# Shaping a minibinder against a DUF1934 domain

A lone cysteine lies among the largely hydrophobic strand residues of this site on a DUF1934 domain-containing protein. The starting binder, 64 residues long, pairs its first strand with an exposed target strand and rests the end of its helix nearby. All structures and binding changes here are computed from modelled interfaces, not measured.

Target sequence: MTRDVLISISGMQIAEDDSNSVEMITAGDYFLKNGNHYILYDEIQEDTGGVTRNTIKIRQSGLDIIKRGTSSVHMTFEKDKKNMSCYATPFGELMIGISTKDILIDEEEDRLKVRVAYSLDINYQHVSECNIVLDIHSKATADFRLLN

Starting binder: DGTLYRRTLTRKGVTTTYTKWSLSKDVNVTVREADGTERTYTRRKEEVRDVLYYLGLLFLLLYQ

Here is the predicted structure of the unmutated complex.
Amino acid sequence: MTRDVLISISGMQIAEDDSNSVEMITAGDYFLKNGNHYILYDEIQEDTGGVTRNTIKIRQSGLDIIKRGTSSVHMTFEKDKKNMSCYATPFGELMIGISTKDILIDEEEDRLKVRVAYSLDINYQHVSECNIVLDIHSKATADFRLLN
Amino acid sequence: DGTLYRRTLTRKGVTTTYTKWSLSKDVNVTVREADGTERTYTRRKEEVRDVLYYLGLLFLLLYQ
């Protein structure tokens, strides 16, 4: 994996004849330290220019998502466990409950793919069953058709 | 560069794809009909705001 990467984060919902998918594709940085993968990228709020710095840490046993900036959160995903996080926003705090069902990690020389299945609670109420995919590619070998 | 956001909705055999760069005020919209007919046009972000909410890995929070 090169230091410069393309990062794809996506989720999908399918109900009967309907489907709804969302993708975010951005450039970022990758490094490996003590067997853990670190993915770094920034989000820029278009109205204010404010920045949120994101760190995704992928361990053999779990995944952490850390946001710092206009909004802040530290979410932890661990198979068969429920983790609570406080999501700080300008309008108050949300209690985020994540019950992780599975984490599948597929490592290749120039690609890292992670699939996470989890149940999401907000303020102690069930919201949805979520499936997300993180797909990390070395920028030097990345397929840029996703940018069309 | 920047960040690309894409949302794809399929309903009653019609597929609508919204594509936006994070700092652009315009959204590219592609509609594919059930018969395979496809058209593409541009909208202002204010016209499609409800479709474009993004929270990274929390984006499912906006699809209640």

Every replacement is made in the binder, on the best design so far, and is judged against that design.

## Design 1

Do R7L and K20Y give a stronger or a weaker predicted binder than the start?

Result: A stronger one. Leu7, in the pairing strand, keeps arginine's packing on target Val22 but not its hydrogen bond to Asn20. Tyr20, in the second strand, gives up a salt bridge to target Glu46. The pose shifts: binder Phe59 now reaches target Cys130 and Ile132, and binder Leu61 moves onto target Ile9, Val22 and Met24. This reseating may outweigh the polar losses. Both replacements carry forward.

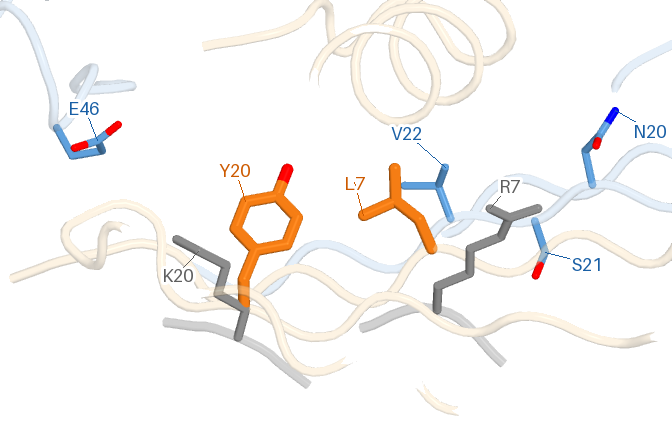
R7L and K20Y near target Asn20, Val22 and Glu46, with old side chains gray, new ones orange and target residues blue. Dashes in these pictures mark polar contacts in a single prediction; a bond that most other predictions lack is treated as absent in the text.

## Design 2

Should we expect T3Y and L61F to leave binding intact, or change it?

Result: Predicted binding changes greatly for the worse. Tyr3, near the N-terminus, trades a hydrogen bond to target Thr26 for bonds to the Asp42 and Glu43 backbone. In the binder's tail, Phe61 loses leucine's contact with target Met24, and Leu60 leaves target Tyr118. The ring may fit poorly there. Neither replacement stays.

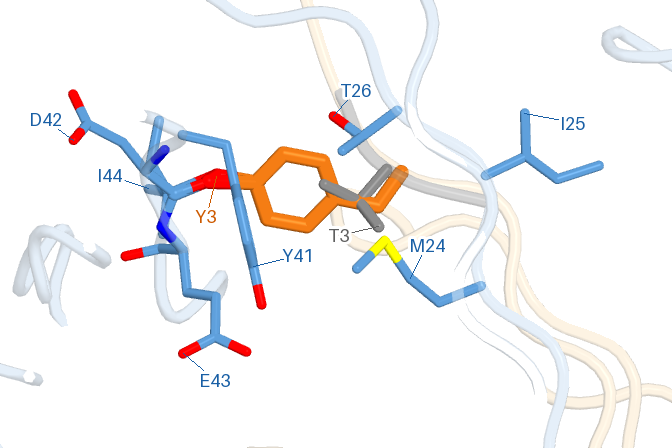
T3Y beside target Met24, Thr26, Asp42 and Glu43.

## Design 3

Do L7I and L58M hurt or help predicted binding?

Result: They hurt, and are dropped. Ile7 still touches target Val22. Met58, in the helix, moves to target Gln13 and Val127, abandoning leucine's packing on Asn20 and backbone hydrogen bond to Tyr118. Neighbouring Phe59 loses target Cys130 and Ile132, suggesting a less well seated helix.

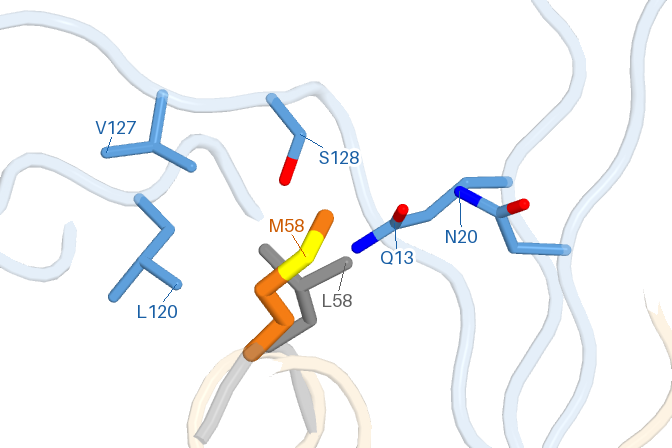
L58M among target Gln13, Asn20 and Val127.

## Design 4

Do R6Y, R11Y, L60S and Q64N make the modelled association less stable?

Result: Yes, much less, so none is kept. Tyr6 retains backbone pairing with target Glu23 but loses the salt bridge, and Tyr11 loses hydrogen bonds to target Ser19 and Asn20. Ser60 keeps target Met75 but loses Phe77 and Tyr118; a small polar group is probably a poor filler for this hydrophobic patch. Position 64 remains peripheral.

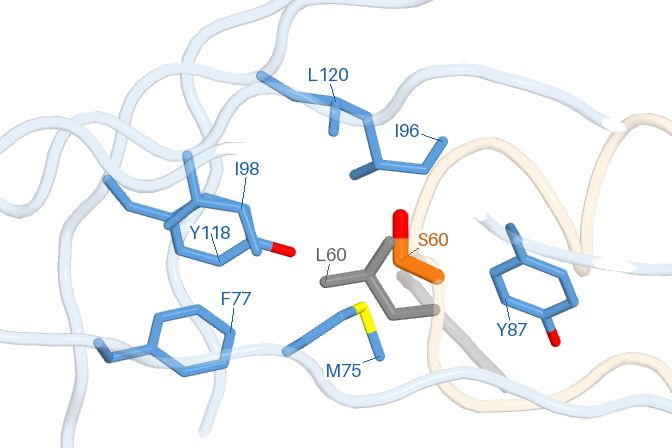
L60S facing target Met75, Phe77 and Tyr118.

## Design 5

In the model, do L23N and L58G tighten or loosen the complex?

Result: They loosen it, and are discarded. Asn23, in a binder loop, gives up leucine's packing on target Ile44. Gly58 hydrogen-bonds to target Gln13 instead of Tyr118 and has no side chain to lay on Asn20. Binder Phe59 again loses target Cys130 and Ile132, perhaps because glycine destabilizes the helix.

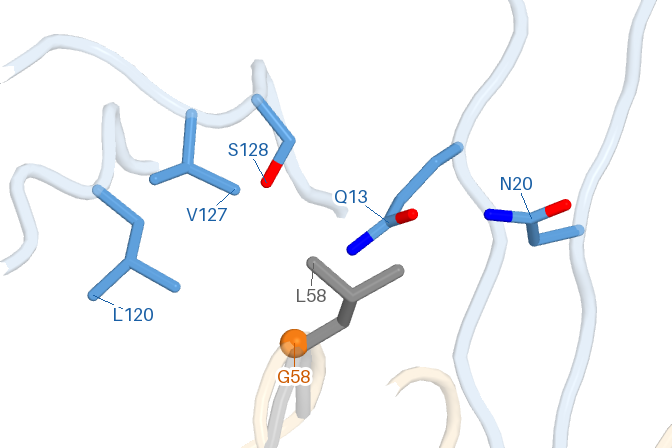
L58G near target Gln13 and Asn20.

## Design 6

With L9F and V31I, is the binder predicted to be stronger or weaker?

Result: Weaker, so neither stays. Phe9, like the leucine before it, only grazes target Ser19 and Asn20, while position 31 in the third strand has no lasting target contact either way. Binder Leu4 even gains packing on target Ile25. The contacts do not explain the decline.

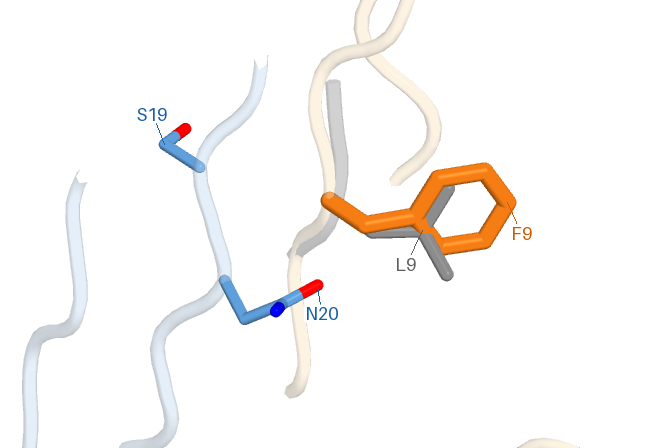
L9F beside target Ser19 and Asn20.

## Design 7

Are T3S and F59Y expected to preserve binding or alter it?

Result: They roughly preserve predicted binding, and are not adopted. Ser3 keeps the hydrogen bond to target Thr26. Tyr59 retains most of phenylalanine's packing, including target Cys130 and Ile132, and adds hydrogen bonds to Gln13 and Asn20. Binder Arg11 meanwhile loses its bonds to target Ser19 and Asn20, so gains and losses may cancel.

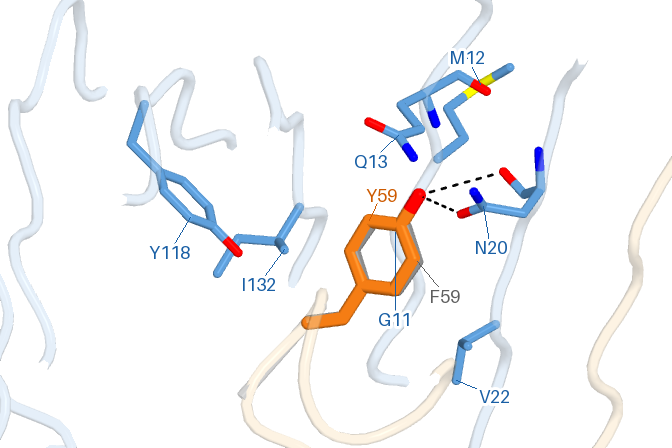
F59Y among target Gly11, Gln13, Asn20, Val22 and Ile132.

## Design 8

Do L9Q, T10N, S22E and L57W help or hurt in the model?

Result: Neither; predicted binding is about the same. Gln9 stays marginal, and Asn10 preserves backbone pairing with target Ser19. Glu22, in a loop, gains packing on target Glu43 and Ile44, whereas Trp57 in the helix holds target Leu94 but loses Ile122. Contacts seem mostly to be traded, and the best design so far stands.

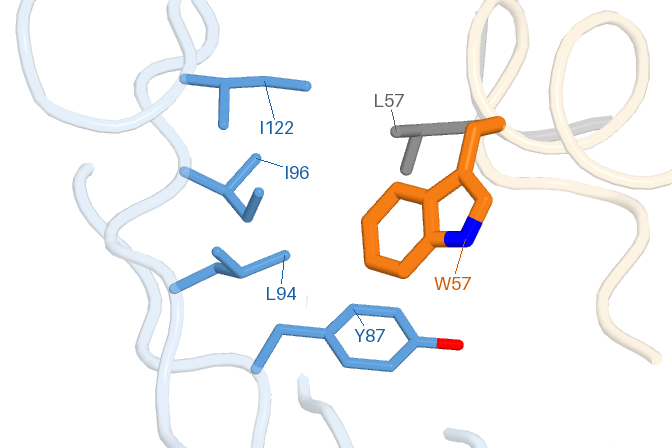
L57W near target Tyr87, Leu94 and Ile122.

## Design 9

Is the association predicted to be less stable with L7I, L9F, L58G and L62P?

Result: Yes, far less, and all are dropped. Ile7 keeps target Val22 and Phe9 gains packing on Asn20. However, Gly58 barely reaches the target, Pro62 loses leucine's hold on target Tyr87 and Thr89, and binder Leu57 and Phe59 also shed contacts. The helix end appears to loosen broadly.

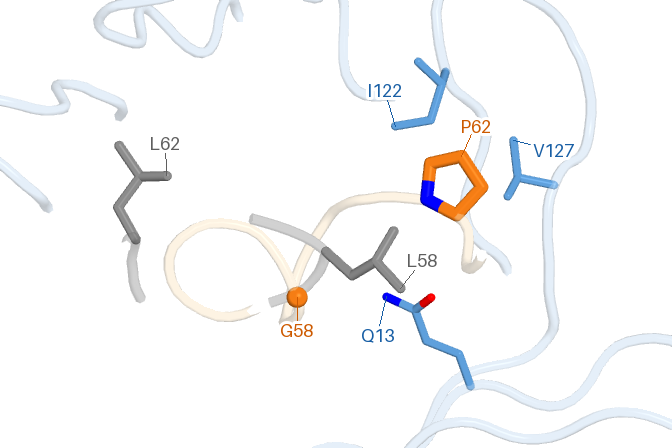
L62P and L58G, with the old binder laid onto the new pose, near target Gln13, Ile122 and Val127.

## Design 10

Do R6Q and L61F tighten or loosen the modelled complex?

Result: They loosen it, so neither is retained. Gln6 preserves strand pairing with target Glu23 but cannot form a salt bridge. Phe61 again misses target Met24, and binder Phe59 loses target Ile132. Either replacement could be responsible, though the echo of design 2 casts suspicion on the ring.

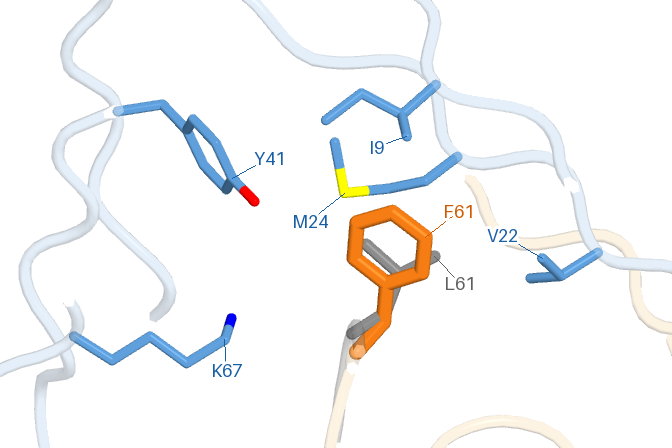
L61F beside target Ile9, Val22 and Met24.

## Design 11

Do Y5H, L7Y, L23I and L61A yield a stronger or a weaker predicted binder?

Result: A far weaker one, which is set aside. His5 and Tyr7 preserve their predecessors' contacts along the strand. Ile23 only brushes target Ile44, and Ala61 keeps target Ile9 but loses Val22 and Met24. Alanine is probably too short to span that hydrophobic surface.

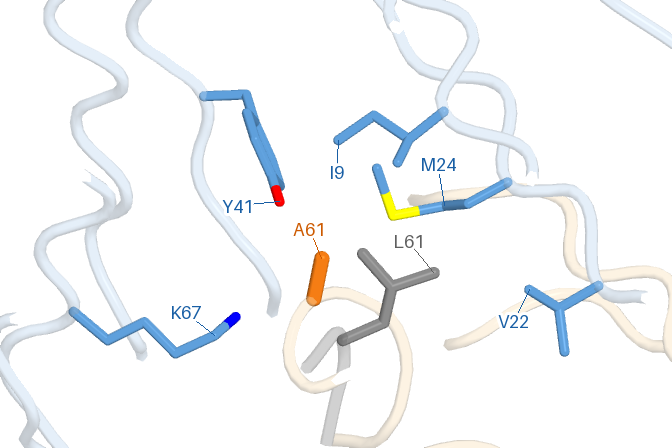
L61A facing target Ile9, Val22 and Met24.

## Design 12

Should Y5V and T10Y leave predicted binding intact, or change it?

Result: They change it for the worse, and are dropped. Val5 loses tyrosine's hydrogen bond to target Glu43 and most of its contact with Met24, probably for lack of reach. Tyr10 maintains backbone pairing with target Ser19 without adding packing, and binder Phe59 slips off target Cys130.

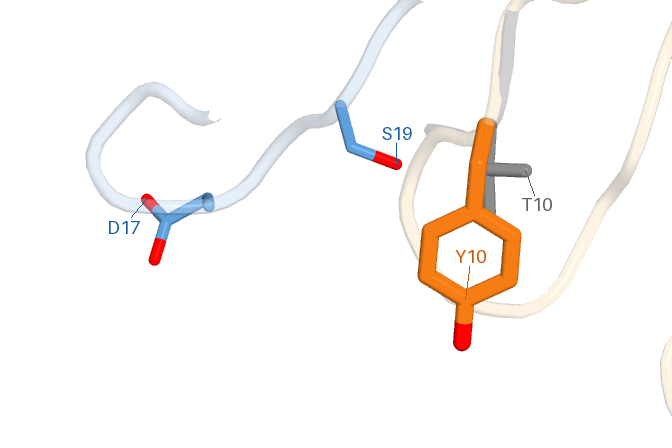
T10Y near target Asp17 and Ser19.

## Design 13

Is binding predicted to be hurt or helped by L4F and R11D?

Result: Helped. Phe4 keeps backbone pairing with target Ile25 and adds packing on it, as suits a broad hydrophobic side chain. Asp11 loses arginine's hydrogen bonds and sits near the like-charged target Asp18, but binder Thr10 and Lys12 form new hydrogen bonds along the target's Asp18–Asn20 loop. Either change could account for the gain, and both carry forward.

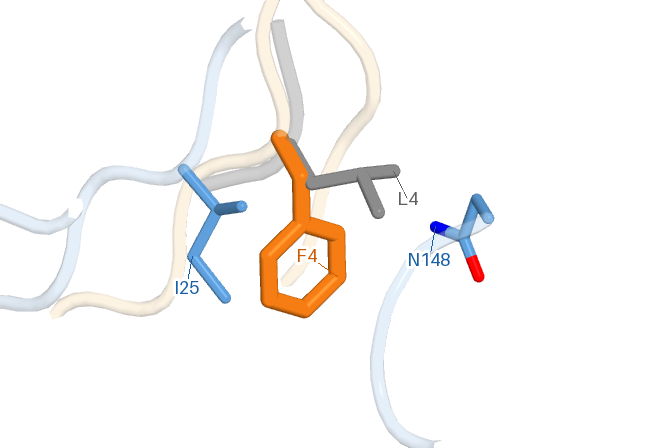
L4F beside target Ile25 and Asn148.

## Design 14

Do G2W and R6E destabilize the modelled association?

Result: No, stability is about the same, and the best design so far stands. Trp2 loses glycine's backbone hydrogen bond to target Thr26. Glu6 swaps the salt bridge with target Glu23 for a like-charge encounter, yet backbone pairing survives. The salt bridge therefore seems dispensable, at least in this combination.

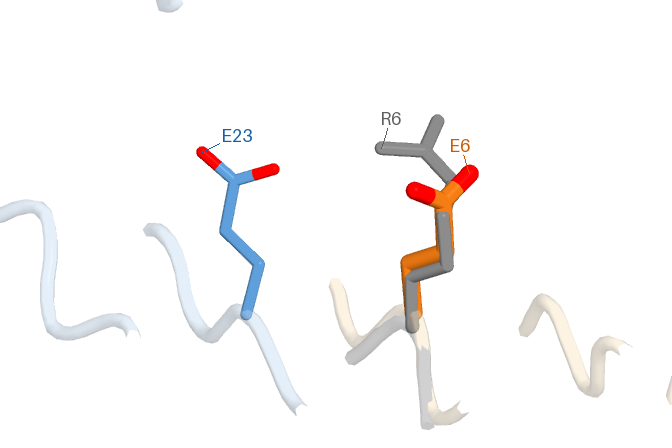
R6E next to target Glu23.

## Design 15

In the model, do K45M and F59E draw the complex tighter or loosen it?

Result: They loosen it greatly, and are discarded. Position 45 in the helix barely meets the target before or after. Glu59 loses phenylalanine's entire network, from target Gly11 to Ile132, and the pose shifts. Burying a charge in this largely nonpolar pocket would be costly, making F59E the likelier cause.

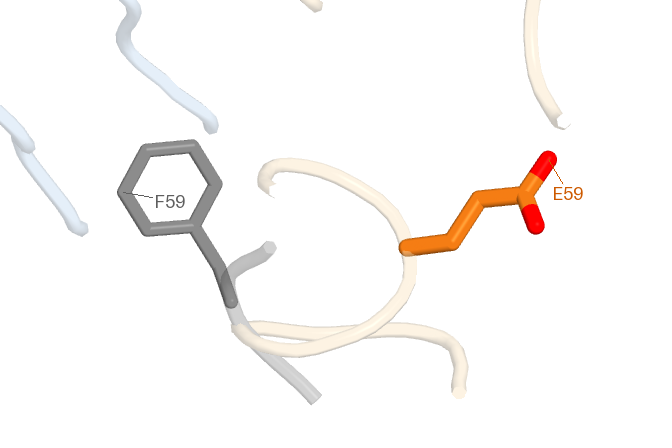
F59E, with the old binder laid onto the new pose and no target residue close enough to be drawn.

## Design 16

Which describes the predicted effect of F4L, L7N, F59L and Y63L: stronger binding or weaker?

Result: Far weaker, so none stays. Leu4 gives up packing on target Ile25, though Asn7 still touches Val22. Leu59 stays in the pocket but misses target Asn20 and Ile132, while Leu63 loses tyrosine's contacts with target Gln45 and Pro90. The smaller side chains seem to leave too much surface uncovered.

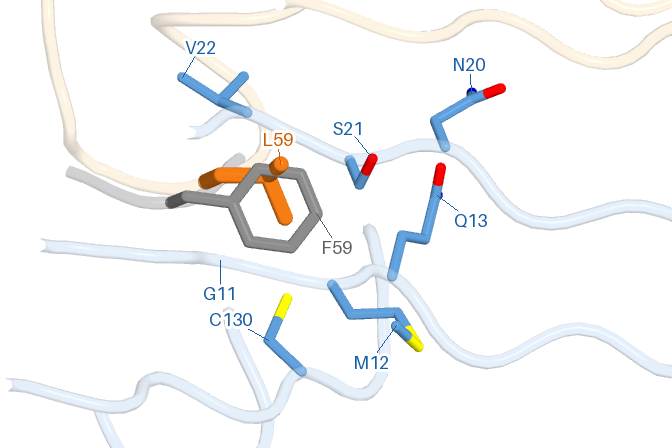
L59 after the F59L replacement, among target Gly11, Asn20, Val22 and Cys130.

## Design 17

Should we expect G2N, A34P, L62P and Y63L to maintain binding or change it?

Result: Predicted binding changes for the better, and all carry forward. Asn2 loses the hydrogen bond to target Thr26, and position 34 remains off the interface. The tail rearranges: Pro62 moves from target Lys67 and Tyr87 to Met24 and Glu43, while Leu63 settles on Tyr87 and Thr89. These tail replacements made no lasting contact in designs 9 and 16, so their value may depend on each other or on an intact helix end.

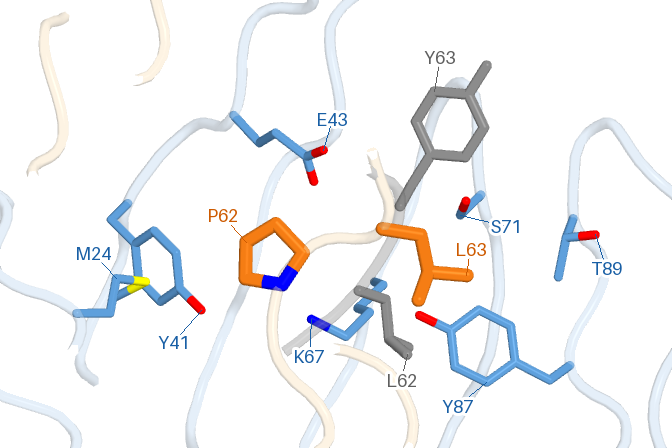
L62P and Y63L among target Met24, Glu43, Tyr87 and Thr89.

## Design 18

Do L7A, Y53E, L60Y and L61F harm or aid predicted binding?

Result: They harm it greatly, and are dropped. Ala7 barely reaches target Val22, and Glu53 loses a faint contact near target Phe91. Tyr60 exchanges target Phe77 and Tyr118 for Tyr87, Ile96 and Leu120, while Phe61 retains only Ile9. Binder Phe59, Pro62 and Leu63 also lose contacts, suggesting that the added rings crowd the tail.

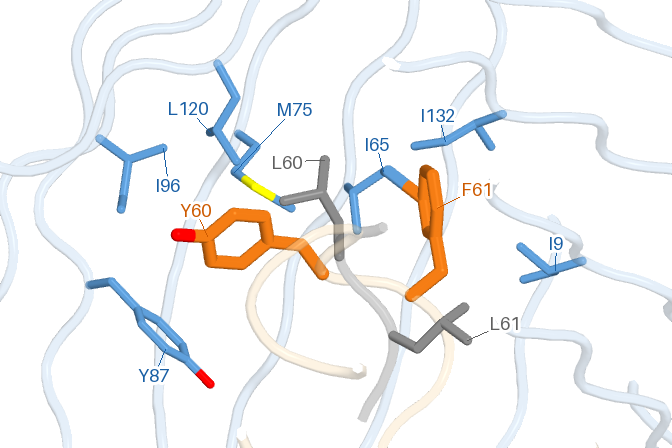
L60Y and L61F near target Ile9, Met75, Tyr87, Ile96 and Leu120.

## What this target wants

Design 17 is the best overall, predicted to bind far better than the start. It carries G2N, L4F, L7 from R7L, R11D, K20Y, A34P, L62P and Y63L.

Final binder: DNTFYRLTLTDKGVTTTYTYWSLSKDVNVTVREPDGTERTYTRRKEEVRDVLYYLGLLFLLPLQ

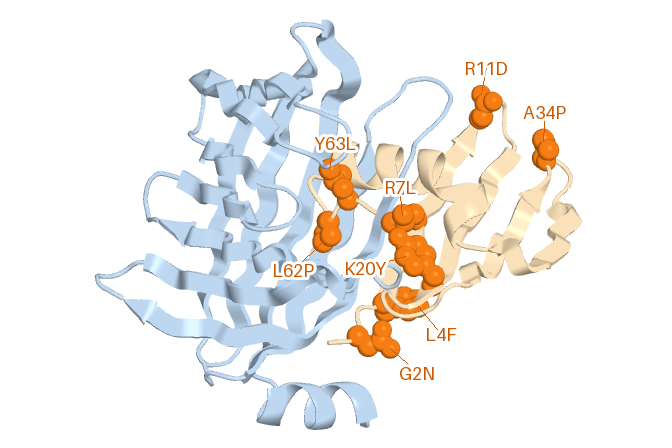
The final complex, with the target pale blue, the binder pale orange and side chains that differ from the start as orange spheres.

Because replacements came in groups, individual preferences are inferences. The predictions favor a first strand whose backbone pairs with target Ser21, Glu23 and Ile25, with binder Phe4 on Ile25, Tyr5 on Met24 and Leu7 on Val22. Charge at binder position 6 appears less important. Binder Leu23 adds hydrophobic contact with target Ile44.

At the helix end, they favor an aromatic residue at binder position 59, phenylalanine or tyrosine, filling the pocket by target Gly11, Cys130 and Ile132. Leucine is favored around it: at 58, beside the pocket; at 60, against target Met75, Phe77 and Tyr118; and at 61, across target Ile9, Val22 and Met24. Binder Pro62 and Leu63 together extend the packing to target Glu43, Tyr87 and Thr89.

The predictions argue against a charged or smaller residue at 59, glycine or methionine at 58, serine or tyrosine at 60, and phenylalanine or alanine at 61. Here, fit seems to matter more than bulk.